# Mutating a minibinder against a DUF4397 domain-containing protein

Our target is a DUF4397 domain-containing protein from Pseudarcicella hirudinis.

Target sequence: MCTYKTSDTVTIAQSQKAITFQKGEKFCRIPLVFSGNSPLKTNIKSLLVFEQVTVDPLPEGVYEIYLVNNSKNEKKVFSAKSRDFINVLDLYNLSDKPIVINISNSIQQLGLQNKSLSELSVVIFFNGNVLPDKRKVRHNSKLSIGRIRLVQEC

Starting minibinder: MDIIEELEKKSEELLEKVKNGEKKLSLDELEKEAFSNIDEVSDYNELKAVILIGMQFALYLARYQKEKGEDNDGAIKVIKKLAEALYKLEQ

Predicted structure:
Amino acid sequence: MCTYKTSDTVTIAQSQKAITFQKGEKFCRIPLVFSGNSPLKTNIKSLLVFEQVTVDPLPEGVYEIYLVNNSKNEKKVFSAKSRDFINVLDLYNLSDKPIVINISNSIQQLGLQNKSLSELSVVIFFNGNVLPDKRKVRHNSKLSIGRIRLVQEC
Amino acid sequence: MDIIEELEKKSEELLEKVKNGEKKLSLDELEKEAFSNIDEVSDYNELKAVILIGMQFALYLARYQKEKGEDNDGAIKVIKKLAEALYKLEQ
Repeated sequence: MCTYKTSDTVTIAQSQKAITFQKGEKFCRIPLVFSGNSPLKTNIKSLLVFEQVTVDPLPEGVYEIYLVNNSKNEKKVFSAKSRDFINVLDLYNLSDKPIVINISNSIQQLGLQNKSLSELSVVIFFNGNVLPDKRKVRHNSKLSIGRIRLVQEC
Repeated sequence: MDIIEELEKKSEELLEKVKNGEKKLSLDELEKEAFSNIDEVSDYNELKAVILIGMQFALYLARYQKEKGEDNDGAIKVIKKLAEALYKLEQ
């Protein structure tokens, strides 16, 4: 339900601290804190916005993004075939603009529309799978993100 | 037969041939090998996974070429195209 006469964005939830994904770490879980009592609206775009992203050096694997509704710590198996999988960070087309991922389809597949959410986390997983020898490349980059925002846009 | 497993296997075989000097990949061949089955994938989540596997293959090739002192600009361009495709899929 988007009733605005002009296009606008509304921040639904965001990370609280700058994120550093250090060399050697396998994954990083970033809780999003909701900015009030605004539930997810239906029939509008949902976007995940990554601000102030830097990486050094360019990674030899991919950073996979997952959206988790109920954060259980521990031995989570991460797979791009999973419904929790959102997308990858596009570190190869970086600019001074934020990385913006449309997650509307993922919100729908996860059944999060029309629900009042109390907690949502973004998981960043470094997938170092190296074909063909199946050995995994270690996470040898430093990834920094100033802020992650969940927004809705009319 | 899982199309993702088949693609992984073909990518492994192709890369071994490149490592052994049996085959040299051009940018056109890399694009063909990475994406030959995309039109046959109808499941949205499976399509995302196929593109991701292509990115992982192109990343490995770019590293391999760099370590051999070879030009890897083609592999990097493929990586950029695949990342753009993943984002366009969400449009």

Every structure and every effect on binding here is computed, not measured.

## M55S

Per the prediction, M55S appears to compromise binding severely. In the starting design, our first parent, M55 on helix 3 rests against target V88. Serine is small and polar, so it probably cannot replace that hydrophobic contact, and the binder no longer docks reliably.

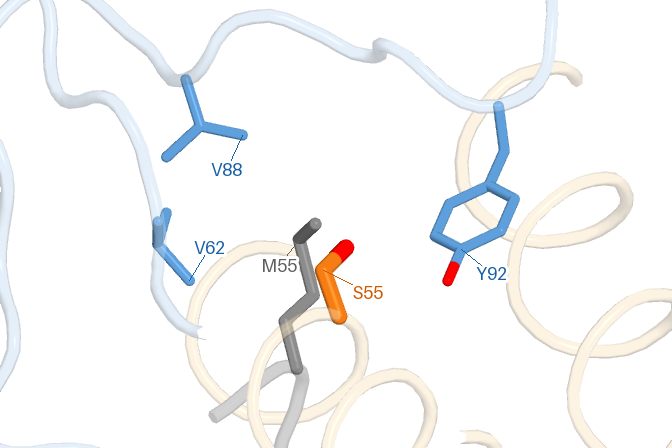
M55S near target V62, V88 and Y92, with the old side chain gray, the new one orange and target residues blue. Only one of the repeated predictions is pictured each time, with dashes for its possible hydrogen bonds; only those that persist from model to model count as bonds in the text.

## A83I

With A83I in place, predicted binding rises. On helix 4, alanine touches target D90, while isoleucine also reaches target Y92. The extra hydrophobic bulk beside that ring plausibly outweighs some packing lost elsewhere. This becomes the parent.

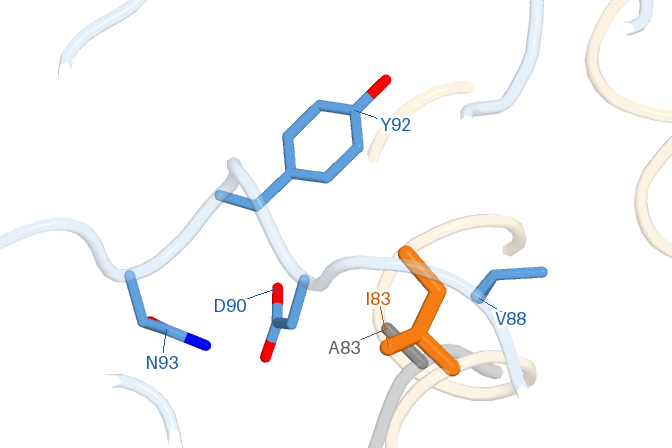
A83I beside target V88, D90, Y92 and N93.

## R63L+Y87W

Introduce R63L+Y87W and what you get is a steep decline in predicted binding. On helix 3, position 63 trades target V137 for E60. On helix 4, tryptophan still packs but loses tyrosine's hydrogen bonds to the target backbone at V88 and D90. That is a likely cost, though neither mutation is tested alone.

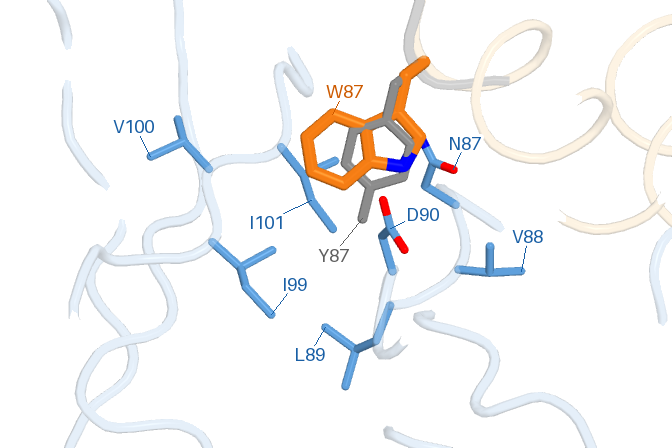
Y87W among target V88, D90, I99, V100 and I101.

## Y60F+I76H+L86P

Y60F+I76H+L86P appears to compromise modelled binding badly. In the parent, Y60 on helix 3 lies along the target's V130–D133 loop, while I76 and L86 on helix 4 meet target Y92 and V88. The variant has no trustworthy placement. Proline may disrupt helix 4, but we cannot separate the effects.

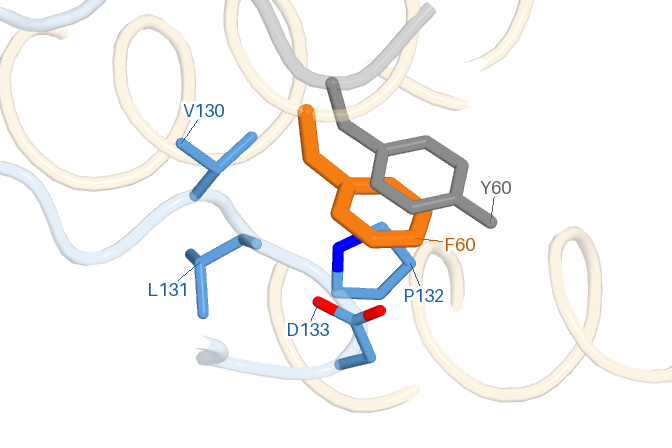
Y60F, overlaid on the parent's pose, beside target V130, L131, P132 and D133.

## N45Q+Q56K

With N45Q+Q56K on helix 3, computed binding rises. N45 hydrogen-bonds to target Q109; the longer glutamine instead bonds to the target backbone at S82 and F85. Position 56 only grazes the target before and after, and binder E5 gains a salt bridge to target K81. The backbone bonds may explain the gain, but the mutations arrive together, and we carry both forward.

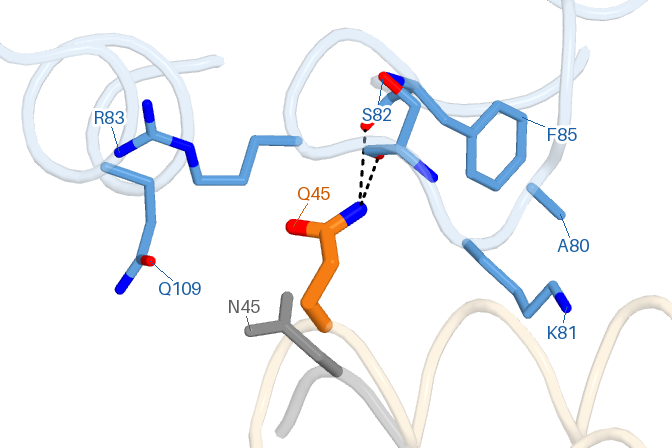
N45Q near target S82, R83, F85 and Q109.

## S11F+L86G+E90D

Introduce S11F+L86G+E90D and you get essentially no shift in predicted binding. F11 on helix 1 picks up target L131. On helix 4, G86 gives up target V88 but makes a backbone hydrogen bond to N87, and binder D90 keeps glutamate's partners, target N102 and N105. Gains and losses may cancel, and the parent stays.

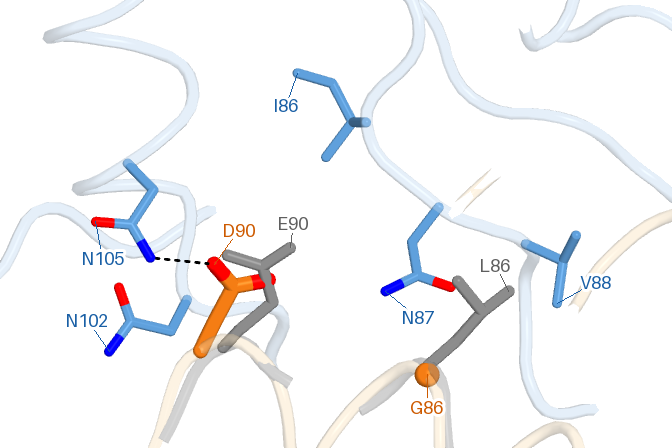
E90D and L86G near target N87, V88, N102 and N105.

## L15I+Y44K+L86A

By the calculation, L15I+Y44K+L86A appears to weaken binding greatly. Position 15 on helix 1 still meets target P132. But K44 on helix 3 loses tyrosine's packing against target N105 and Q109, and A86 leaves target V88. Since the previous design tolerates glycine at 86, suspicion leans toward Y44K.

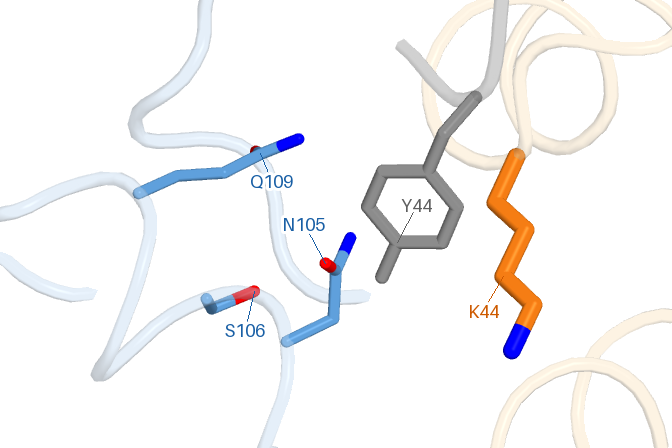
Y44K beside target N105, S106 and Q109.

## L52V

With L52V in place, modelled binding rises, giving us a new parent. This helix 3 position keeps target A80 and F85 and lets go of E64, while binder A49 gains target K81. Perhaps the shorter side chain fits the hydrophobic patch without crowding a charged neighbor.

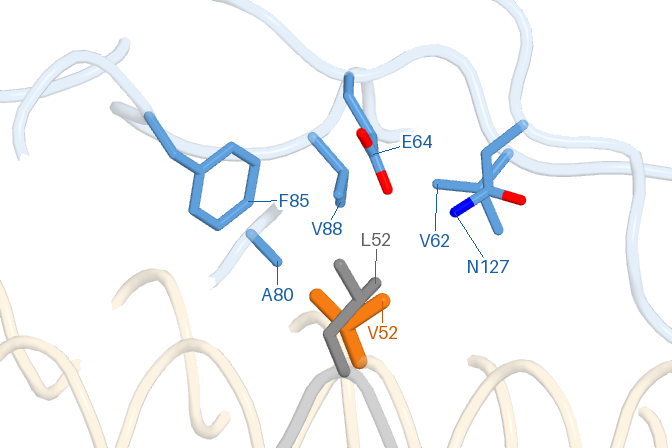
L52V among target V62, E64, A80 and F85.

## Q91N

Introduce Q91N and you see no real shift in computed binding. The binder's terminal glutamine has no lasting target contact, and asparagine merely brushes target N102, so little seems at stake. We keep the parent.

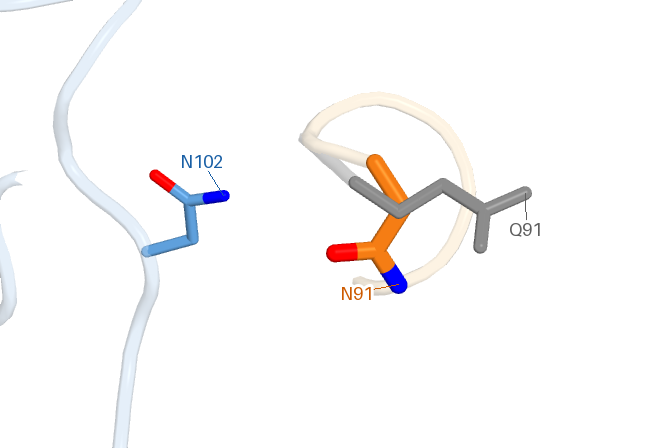
Q91N near target N102.

## L15I+K19R+V52T

Per the prediction, L15I+K19R+V52T appears to compromise binding. Positions 15 and 19 on helix 1 are marginal contacts at most. T52 still meets target A80 and F85, but binder M55 loses target V62. Threonine's hydroxyl may suit this hydrophobic patch poorly, although that mutation is not isolated.

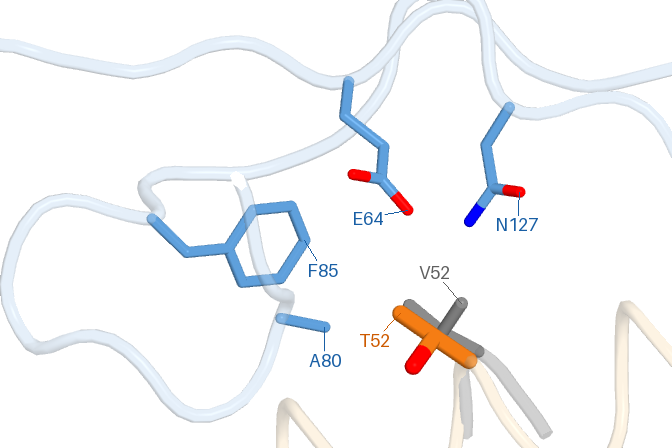
V52T near target E64, A80, F85 and N127.

## M55Q

With M55Q in place, predicted binding falls. Methionine nestles against target V62 and V88, whereas glutamine hardly engages them. Glutamine has similar length, so together with the serine result, this suggests the site needs hydrophobic character.

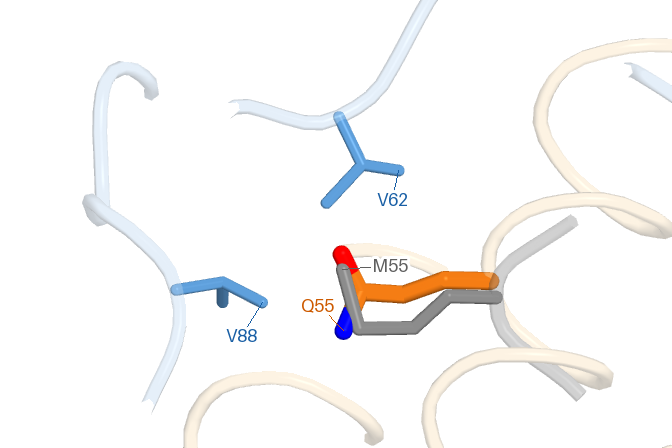
M55Q beside target V62 and V88.

## Y44K

Introduce Y44K alone and you get a decline in modelled binding. Tyrosine lies against N105 and Q109 on a target helix; lysine just skims N105. Binder K48 also loses its hydrogen bond to the target's F85 backbone. A flexible, charged chain seems a poor substitute for a broad ring.

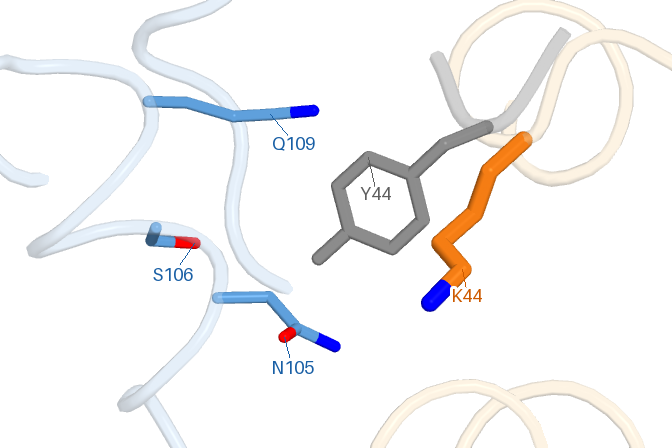
Y44K facing target N105, S106 and Q109.

## A62R+A75H+E90D

A62R+A75H+E90D appears to boost predicted binding, and this design becomes the parent. Neither position 62 on helix 3 nor 75 on helix 4 holds a target contact, before or after. Binder D90 retains the hydrogen bonds to target N102 and N105, with less packing. The contacts don't explain this gain.

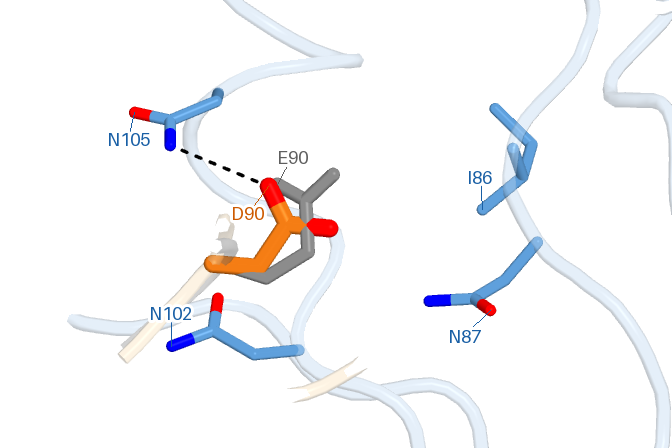
E90D near target I86, N87, N102 and N105.

## Y44K+R63E

With Y44K+R63E in place, computed binding falls sharply. K44 again gives up tyrosine's packing. Position 63 still touches target E60, but now sets one negative charge beside another. Repulsion may be why this drop exceeds that of Y44K alone on the earlier parent.

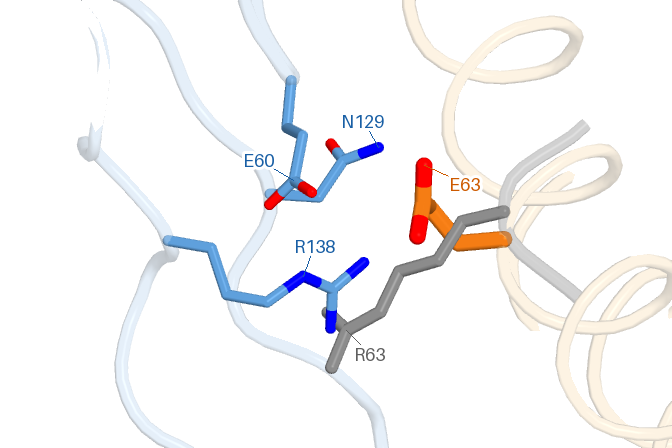
R63E near target E60, N129 and R138.

## L7A

Introduce L7A and what you get is a decline in expected binding. Neither side chain at this helix 1 position keeps contact with the target, yet the salt bridge from binder E5 to target K81 disappears. The effect may be indirect, with leucine helping to position its helix.

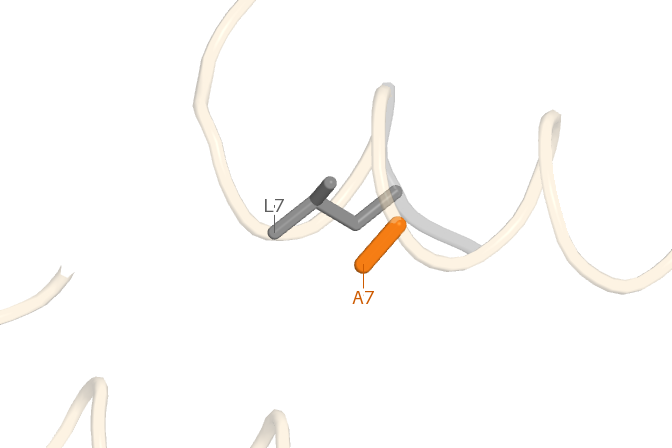
L7A, with no target residue close enough to draw.

## Y44K+K56H+I83P

By the calculation, Y44K+K56H+I83P appears to compromise binding heavily. Beyond the familiar loss at 44, H56 exchanges lysine's hydrogen bond to target N127 for added packing against V62 and V130. P83 loses target Y92, as does binder I76, perhaps because proline distorts helix 4. Any of the mutations could contribute.

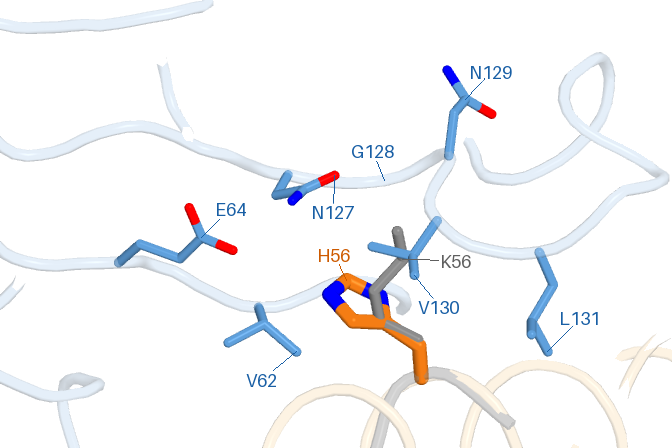
K56H among target V62, N127 and V130.

## L15I+Q45R+G74P

With L15I+Q45R+G74P in place, predicted binding falls. R45 loses glutamine's hydrogen bonds to the target backbone at A80 and F85. It forms others, but brings positive charge close to target R83. I15 only grazes target P132, and P74, with no lasting target contact, may strain helix 4. The blame remains uncertain.

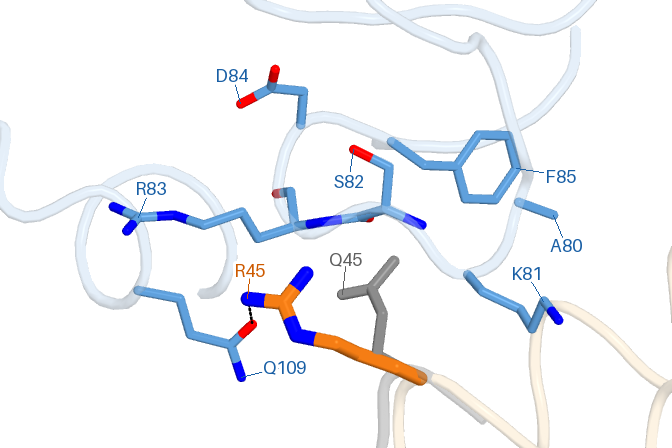
Q45R near target A80, S82, R83, F85 and Q109.

## L86K

Introduce L86K and you get a large decline in modelled binding. Leucine sits against target N87 and V88; with lysine, no dependable complex emerges. Glycine is tolerated here in one combination, so burying a charge is a likelier problem than simply losing leucine.

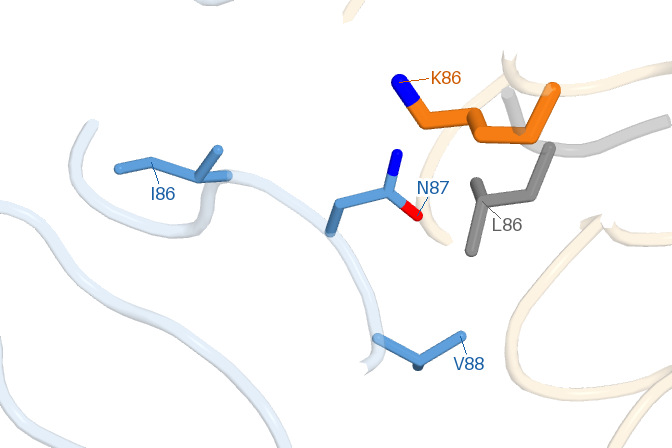
L86K beside target I86, N87 and V88.

## N45Q+L52V+Q56K+A62R+A75H+A83I+E90D

The best design carries these mutations and is predicted to bind far better than the start, with a confidently modelled interface.

Final sequence: MDIIEELEKKSEELLEKVKNGEKKLSLDELEKEAFSNIDEVSDYQELKAVIVIGMKFALYLRRYQKEKGEDNDGHIKVIKKLIEALYKLDQ

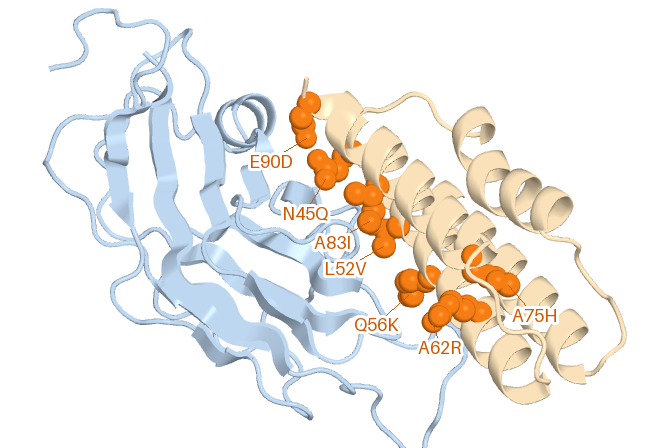
The final complex, with the target pale blue, the binder pale orange and side chains that differ from the start as orange spheres.

So what does this target want? The predictions favor an interface carried by binder helices 3 and 4. Its hydrophobic contacts call for methionine at 55 against target V62 and V88, compact valine at 52 against target A80 and F85, and isoleucine at 83 against target Y92. They also favor tyrosine at 44, lying on target N105 and Q109.

For hydrogen bonds, the evidence comes from combined mutations. The favored design uses Q45 and Y87 to reach the target backbone, K56 for target N127, and an acidic residue at 90 for target N102 and N105.

The predictions argue against polar residues at binder position 55, lysine at 44 or 86, and trimming L7, even though it lies off the interface. More tentatively, they discourage tryptophan at 87, proline in helix 4, and like charges beside target E60 or R83.